Researcher: A methionine on a helix of the target, an SCP2 domain-containing protein from Bacteroidota, sits at the centre of the site this nanobody covers.

The target sequence is: METKPEIAREIVLSLQDRFRPEKLEEGFETIFHFDIEGKNGGQFTAVIEKGACRVSQGLEGEAKCTIKTSDAVYEEIELGKRSAEMAFMMGKIKVSDLNEMLKFTKLFKRLF

The starting nanobody is: EVQLVESGGGLVQAGGSLRLSCVASGITVSEASLAWYRQPPGNERDWVATIERDEIEYADSVKGRFTVSRDNAKNTLYLQMNSLEPEDTATYYCWDLLNQIWGQGTLVTVSS

Structure prediction before any mutation:
């Protein structure tokens, strides 16, 4: 990518291109829903199955983990301006399955 | 084995102060992402404060009245609570993010 995404919906969609299949544990499959509020947000589904990651618009299927936050908070976390751990503990990002989230995040290249 | 043990709760009159302690074993308090939560009677747990390294954040409802600190030599997290109000009545818990471990809680009752 010549230009790094800076708004939340573009950052979520970029996950597909930042996926690191070599980090995937054998047999790990998951479905994530992203419900990002605000002008720069949107609703997205990320699917990891059969060694591949696909990200699409909309909330499709039954997610193992749902992430709900604002576009600003999501952008700050992904761009390295806010600790994800602090934001979660403060309740600024809602995560329905923390263990699934921790496994998921290790599978992607960071933007910063 | 990770263990968190809270203490220091009790009955106090409005306007009073208490200091809560959370003694940790199996983790290093200076390295951990830790939080204080409270659960008022009959209600859900609410976030109170977080600490990660040198970054500390407080809920708006306690800002200016509560202070988080730690003693690394004793591997202990503290919550100093000043100017207590009846709405501060709750069981207070410390929580470790990475291991998702709660302490047993310590009850604080603030009488008017």
């Amino acid at each position: 990518m010549e230009t790094k995404p800076e708004i939340a919906r573009e950052i979520v969609l970029s996950l597909q291109d930042r996926f690191r299949p070599e980090k995937l544990e054998e047999g790990f499959e998951t479905i994530f829903h992203f419900d990002i509020e605000g002008k720069n947000g949107g609703q997205f589904t990320a699917v990891i199955e059969k060694g591949a990651c696909r990200v699409s618009q909309g909330l499709e299927g039954e997610a193992k983990c749902t992430i709900k936050t604002s576009d600003a908070v999501y952008e700050e976390i992904e761009l390295g301006k806010r600790s994800a751990e602090m934001a979660f503990m403060m309740g600024k990002i809602k995560v329905s399955d923390l263990n699934e989230m921790l496994k998921f995040t290790k599978l992607f290249k960071r933007l910063f | 084995e990770v263990q968190l043990v809270e203490s220091g709760g009790g009955l106090v009159q409005a306007g009073g102060s208490l200091r809560l302690s959370c003694v940790a074993s199996g983790i290093t308090v200076s390295e951990a992402s830790l939080a204080w939560y409270r659960q008022p009677p009959g209600n859900e747990r609410d976030w109170v404060a977080t600490i990660e390294r040198d970054e500390i954040e407080y809920a708006d409802s306690v800002k200016g009245r509560f202070t988080v600190s730690r003693d690394n030599a004793k591997n202990t997290l503290y919550l100093q609570m000043n100017s207590l109000e009846p709405e501060d009545t709750a069981t207070y818990y410390c929580w470790d993010l990475l291991n998702q471990i709660w302490g047993q809680g310590t009850l604080v009752t603030v009488s008017s």

How should I read the trials?

Modeller: Every structure and outcome reflects a computed view of the interface, with nothing measured at the bench. That methionine is target M89. Numbering runs sequentially along each chain, without an antibody scheme, and each mutation is compared with the best design so far.

Researcher: The first trial is E52Y in CDR2. Binder E52 hydrogen-bonds to target S83, touches M86 and lies near the like-charged E85. What happens?

Modeller: It ranks lower, and no reliable binding pose emerges. Losing the glutamate's hydrogen bond may cost more than relieving the repulsion gains.

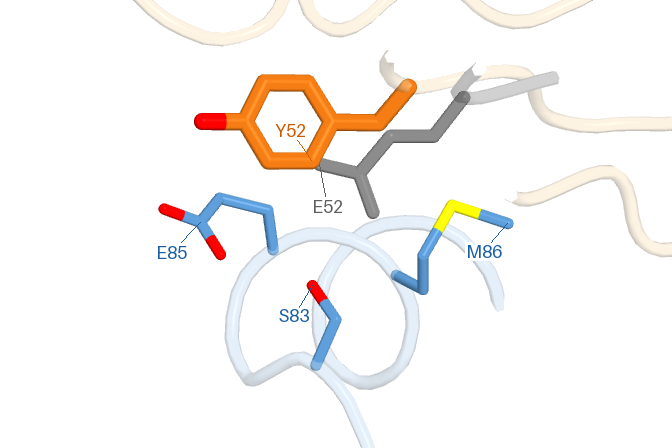
E52Y is shown with the old side chain gray, the new one orange, and target S83, E85 and M86 blue. Dashes in these pictures mark polar contacts in a single prediction; some don't hold up in repeat predictions, and the text doesn't count them.

Researcher: What about T50N, at a CDR2 threonine resting against target M86 and M89?

Modeller: The variant is predicted to bind more weakly, and its placement is uncertain. A longer, polar amide probably fits poorly against two methionines.

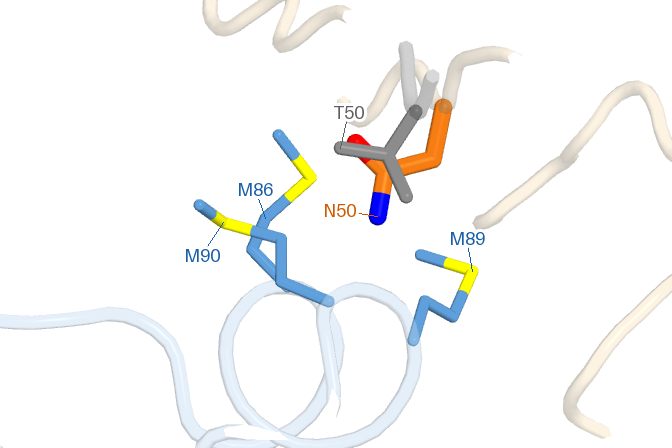
T50N is shown with target M86, M89 and M90.

Researcher: In CDR1, A35 touches target M89. How does A35F fare?

Modeller: It ranks far lower, with no dependable pose. The ring likely takes up space that M89 needs.

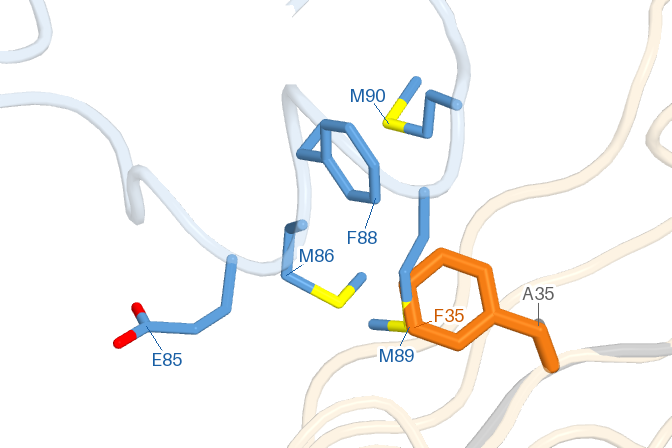
A35F is overlaid on the earlier pose beside target E85, M86, F88, M89 and M90.

Researcher: And W95Y, at the CDR3 tryptophan lying against target F88 and M89?

Modeller: That is expected to reduce affinity sharply. The pose is unresolved, but tyrosine may be too small to cover this hydrophobic pair.

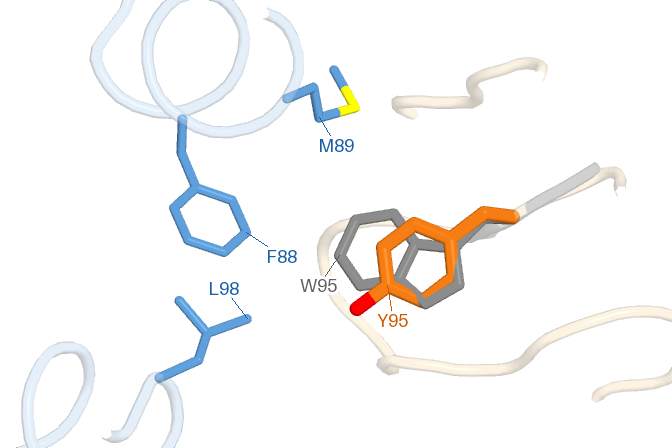
W95Y is overlaid on the earlier pose beside target F88, M89 and L98.

Researcher: I51 in CDR2 only grazes target M86. What does I51F do?

Modeller: It is inferior by the score and cannot be placed reliably. So slight an original contact does not explain the loss.

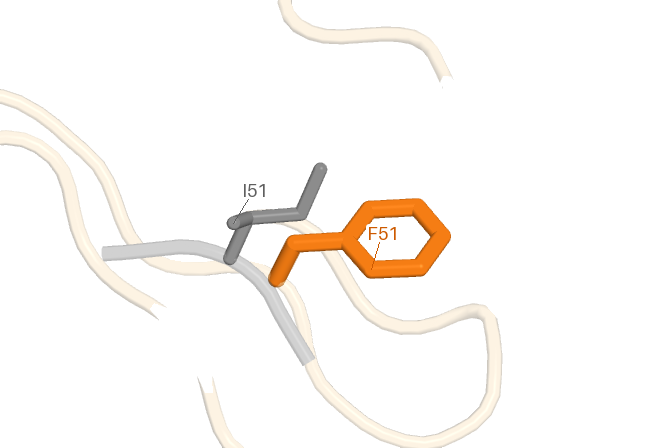
I51F is shown with no target residue near enough to draw.

Researcher: S33 in CDR1 sits against target M89. What about S33T?

Modeller: It is predicted to destabilize the complex greatly, leaving no clear pose. Even an extra methyl may crowd this spot.

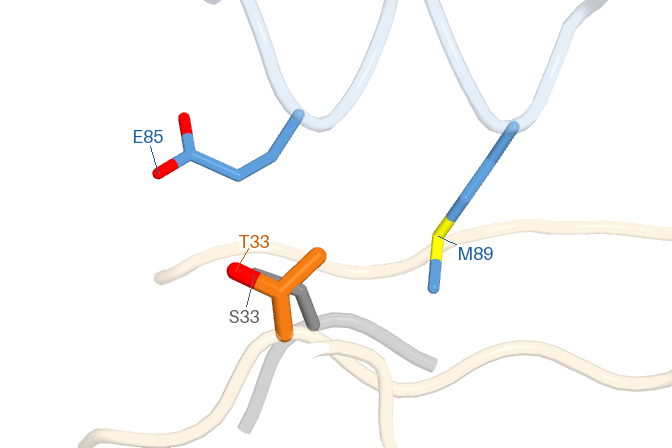
S33T is shown with target E85 and M89.

Researcher: And S33N, at that same contact with target M89?

Modeller: This too ranks far lower, without a settled pose. Both replacements are larger than serine, which suggests little spare room.

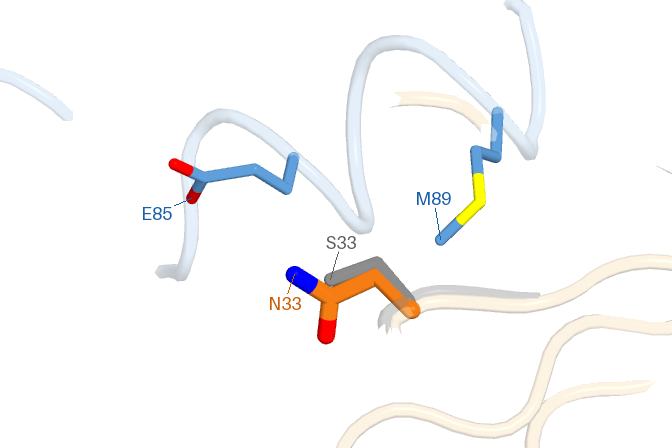
S33N is overlaid on the earlier pose beside target E85 and M89.

Researcher: E57 in CDR2 lies along target M86 and M90. How does E57Y compare?

Modeller: Much weaker binding is predicted, and the geometry is uncertain. Aromatic rings often suit methionine, but a rigid one may not fit where flexible glutamate does.

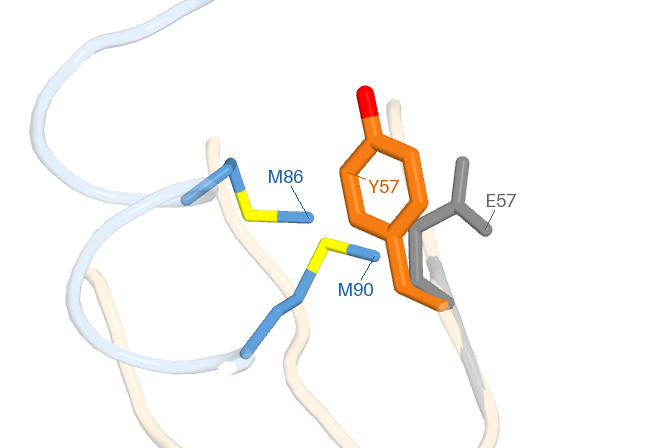
E57Y is overlaid on the earlier pose beside target M86 and M90.

Researcher: L34 in CDR1 hardly reaches target M89. What comes of L34Q?

Modeller: It ranks higher and is carried forward. Glutamine also just brushes M89, while binder E57 gains a salt bridge to target R82. The benefit may be indirect, through a shift in how the loops sit.

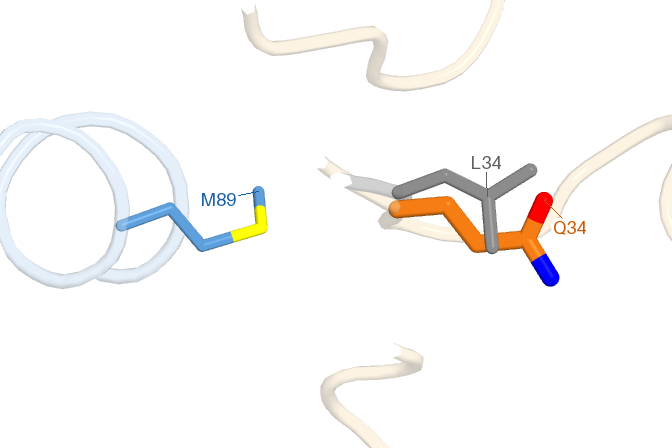
L34Q is shown with target M89.

Researcher: What about T50S, at the binder threonine contacting target M86 and M89?

Modeller: This is expected to enhance affinity, and it joins L34Q. Serine keeps both contacts. Given the asparagine result, a smaller side chain probably lets the methionines settle more comfortably.

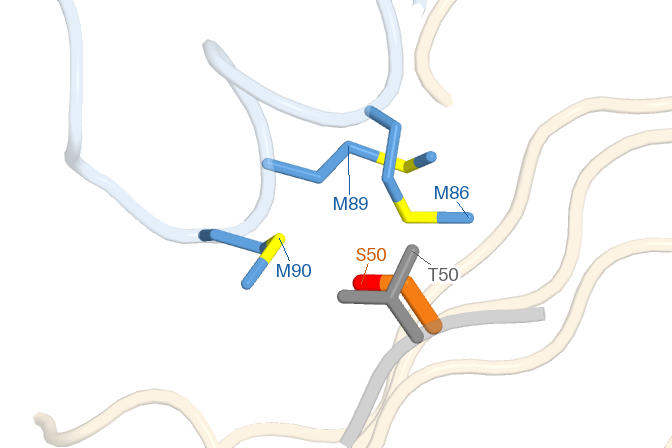
T50S is shown with target M86, M89 and M90.

Researcher: Binder I51 now skims target M86 and M89. What does I51L do?

Modeller: It ranks below the best design so far. Leucine's contacts stay marginal, but binder E52 loses its hydrogen bond to target S83 and meets E85, while binder E55 bonds to the side chain and backbone of S83. That exchange may be unfavorable.

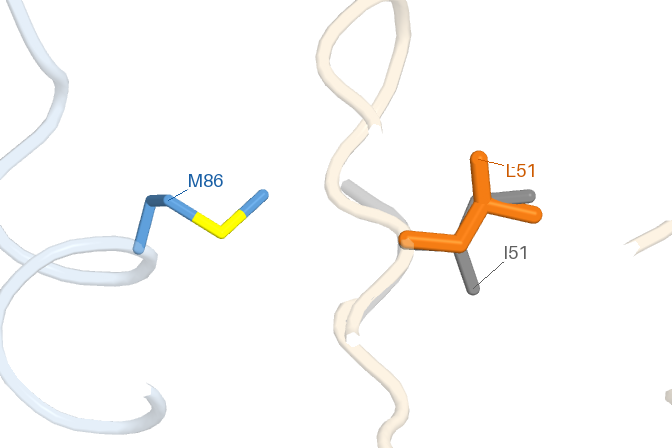
I51L is shown with target M86.

Researcher: And A35P, where the binder's alanine meets target M89?

Modeller: Strong destabilization is predicted, with no trustworthy pose. Proline removes a backbone hydrogen-bond donor and may distort the strand beneath M89.

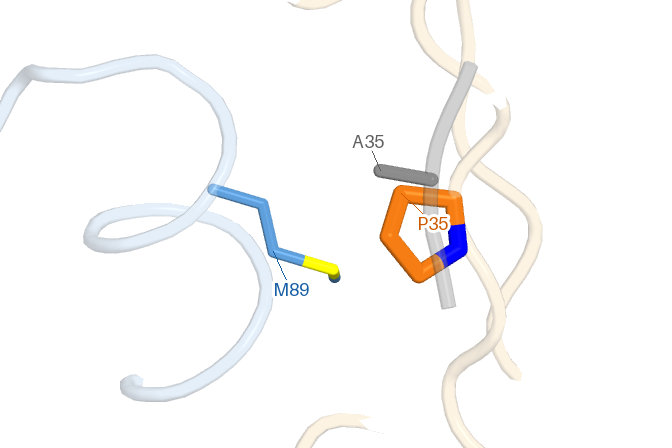
A35P is shown with target M89.

Researcher: How does W95V fare, at the binder's contact with target F88 and M89?

Modeller: By the score it is far inferior, and its position is unresolved. As with tyrosine, losing tryptophan's broad surface is the likely cause.

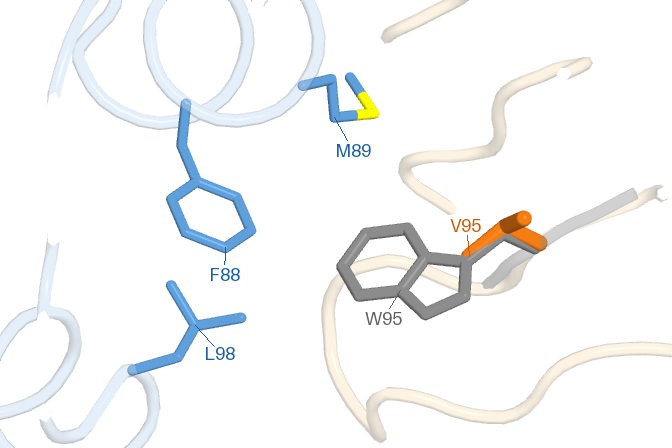
W95V is overlaid on the earlier pose beside target F88, M89 and L98.

Researcher: The binder's own L98, in CDR3, lightly brushes target N99. What about L98F?

Modeller: It ranks lower. The ring reaches target E85 and binder L97 picks up target F88, but binder E57 loses its salt bridge to target R82. A ring beside a carboxylate may be poor compensation.

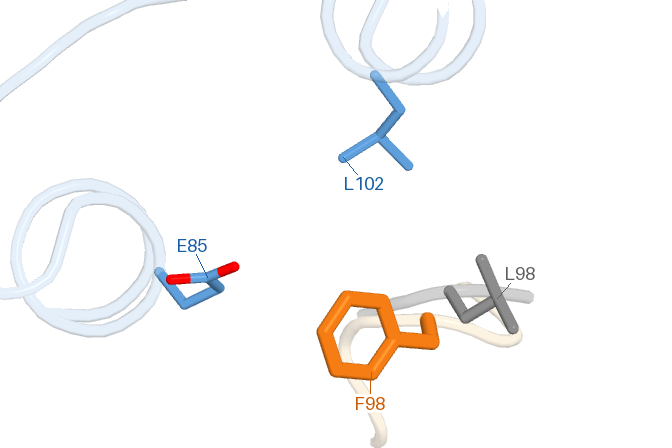
Binder L98F is shown with target E85 and L102.

Researcher: L97 in CDR3 currently touches target E85, M89, L98 and L102. What does L97F do?

Modeller: It is predicted to bind more tightly and is kept alongside L34Q and T50S. Phenylalanine trades target L102 for F88 and retains the others. Binder S33 gains a hydrogen bond to target E85, although the salt bridge to target R82 disappears. Aromatic packing and the new bond plausibly outweigh that loss.

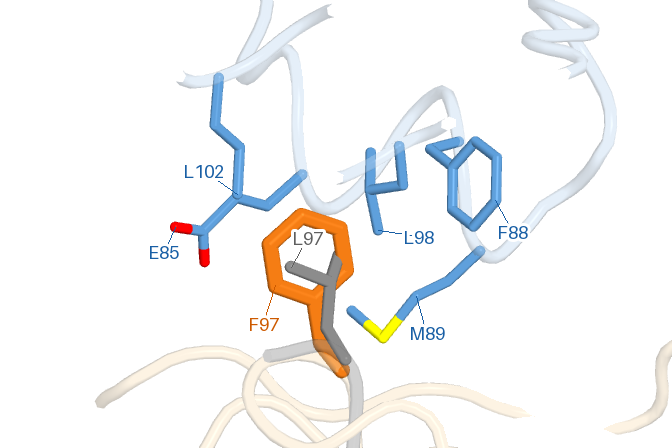
L97F is shown with target E85, F88, M89, L98 and L102.

Researcher: And F97V, replacing that ring against target E85, F88, M89 and L98?

Modeller: A large drop in affinity is expected, and no clear pose remains. Valine is probably too short to span the patch.

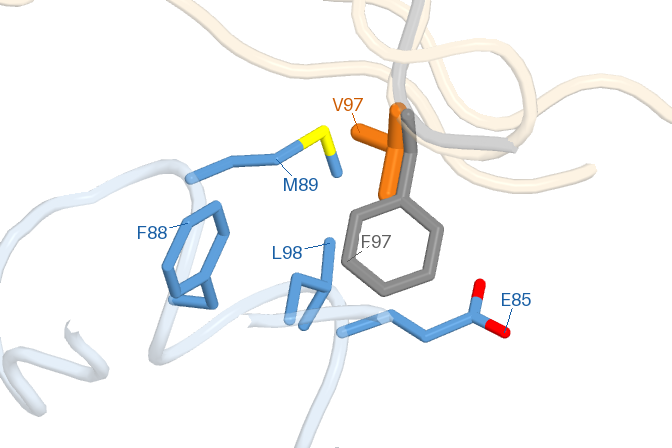
F97V is overlaid on the earlier pose beside target E85, F88, M89 and L98.

Researcher: Binder E57 still rests on target M86 and M90. How does E57D compare?

Modeller: It is inferior by the score. Aspartate keeps M86 but loses M90, so with the charge unchanged, reach seems to matter.

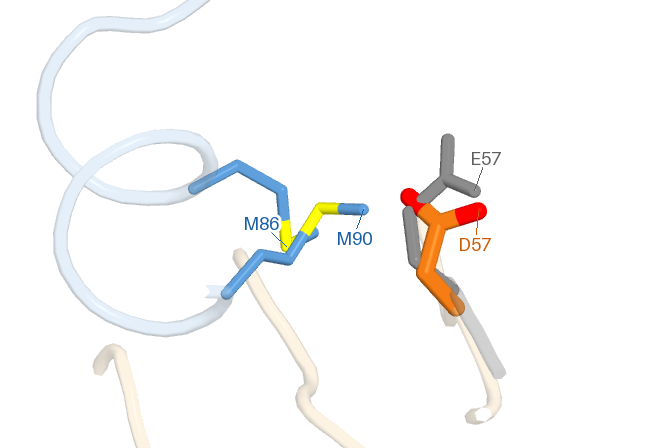
E57D is shown with target M86 and M90.

Researcher: What about F97N, at the binder ring contacting target E85, F88, M89 and L98?

Modeller: It ranks far lower and has no reliable placement. A small polar amide likely cannot replace the ring's hydrophobic packing.

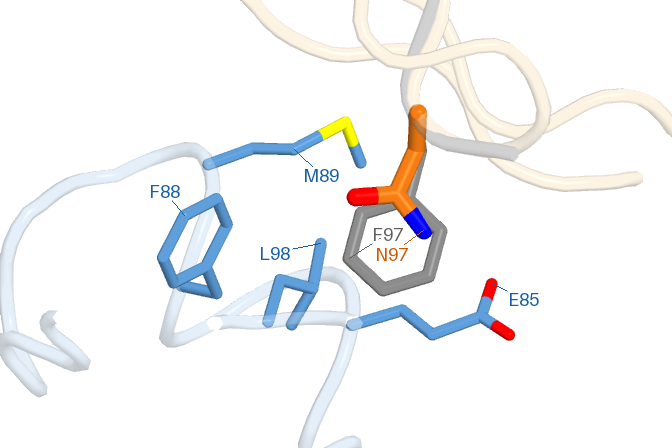
F97N is overlaid on the earlier pose beside target E85, F88, M89 and L98.

Researcher: Binder E52 hydrogen-bonds to target S83 and remains near E85. What does E52I do?

Modeller: Weaker binding is predicted. Isoleucine contacts target E85, M86 and M89, and binder F97 reaches target L102, but the S83 bond is gone and binder S33 loses M89. As with tyrosine, the polar bond appears worth more than added hydrophobic surface.

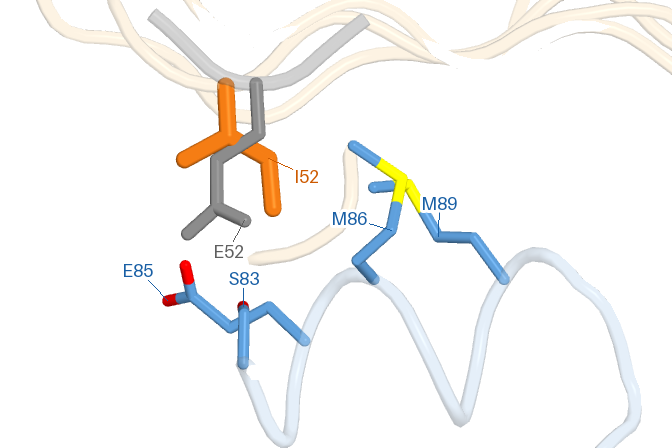
E52I is shown with target S83, E85, M86 and M89.

Researcher: Which design is best overall?

Modeller: The one carrying L34Q, T50S and L97F. It ranks far higher than the start, and its predicted interface is moderately confident.

Its sequence is: EVQLVESGGGLVQAGGSLRLSCVASGITVSEASQAWYRQPPGNERDWVASIERDEIEYADSVKGRFTVSRDNAKNTLYLQMNSLEPEDTATYYCWDFLNQIWGQGTLVTVSS

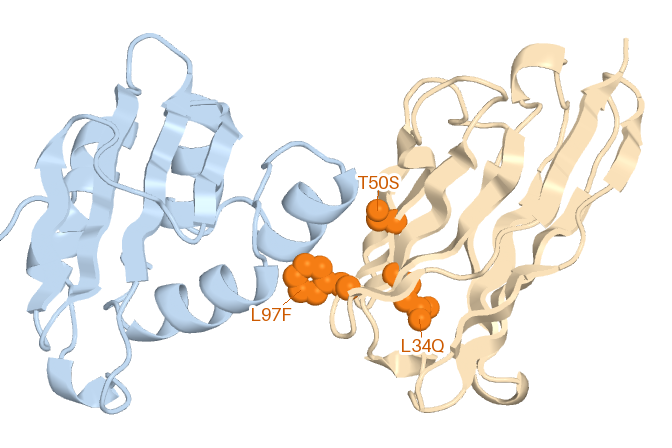
The whole final complex is shown with the target pale blue, the binder pale orange and the mutated side chains as orange spheres.

Researcher: What does this target want from a binder?

Modeller: The predictions favor a snug pocket for target M89, with small binder residues at S33, A35 and S50, and large aromatics at W95 and F97 that also cover target F88. Framework Y37 bonds to the M89 backbone, framework W47 lies against target M89 and M90, and binder Q100 bonds to target N99, though no trial varies these.

Around the pocket, they favor binder E52 for its hydrogen bond to target S83, binder E57 for its reach to target M90, and Q34 and I51 in the binder, probably for indirect reasons. They argue against extra bulk at binder positions 33, 35 and 50, proline at 35, smaller side chains at 95 or 97, hydrophobic replacements at 52, a shorter acid at 57, and rings at 51, 57 or 98.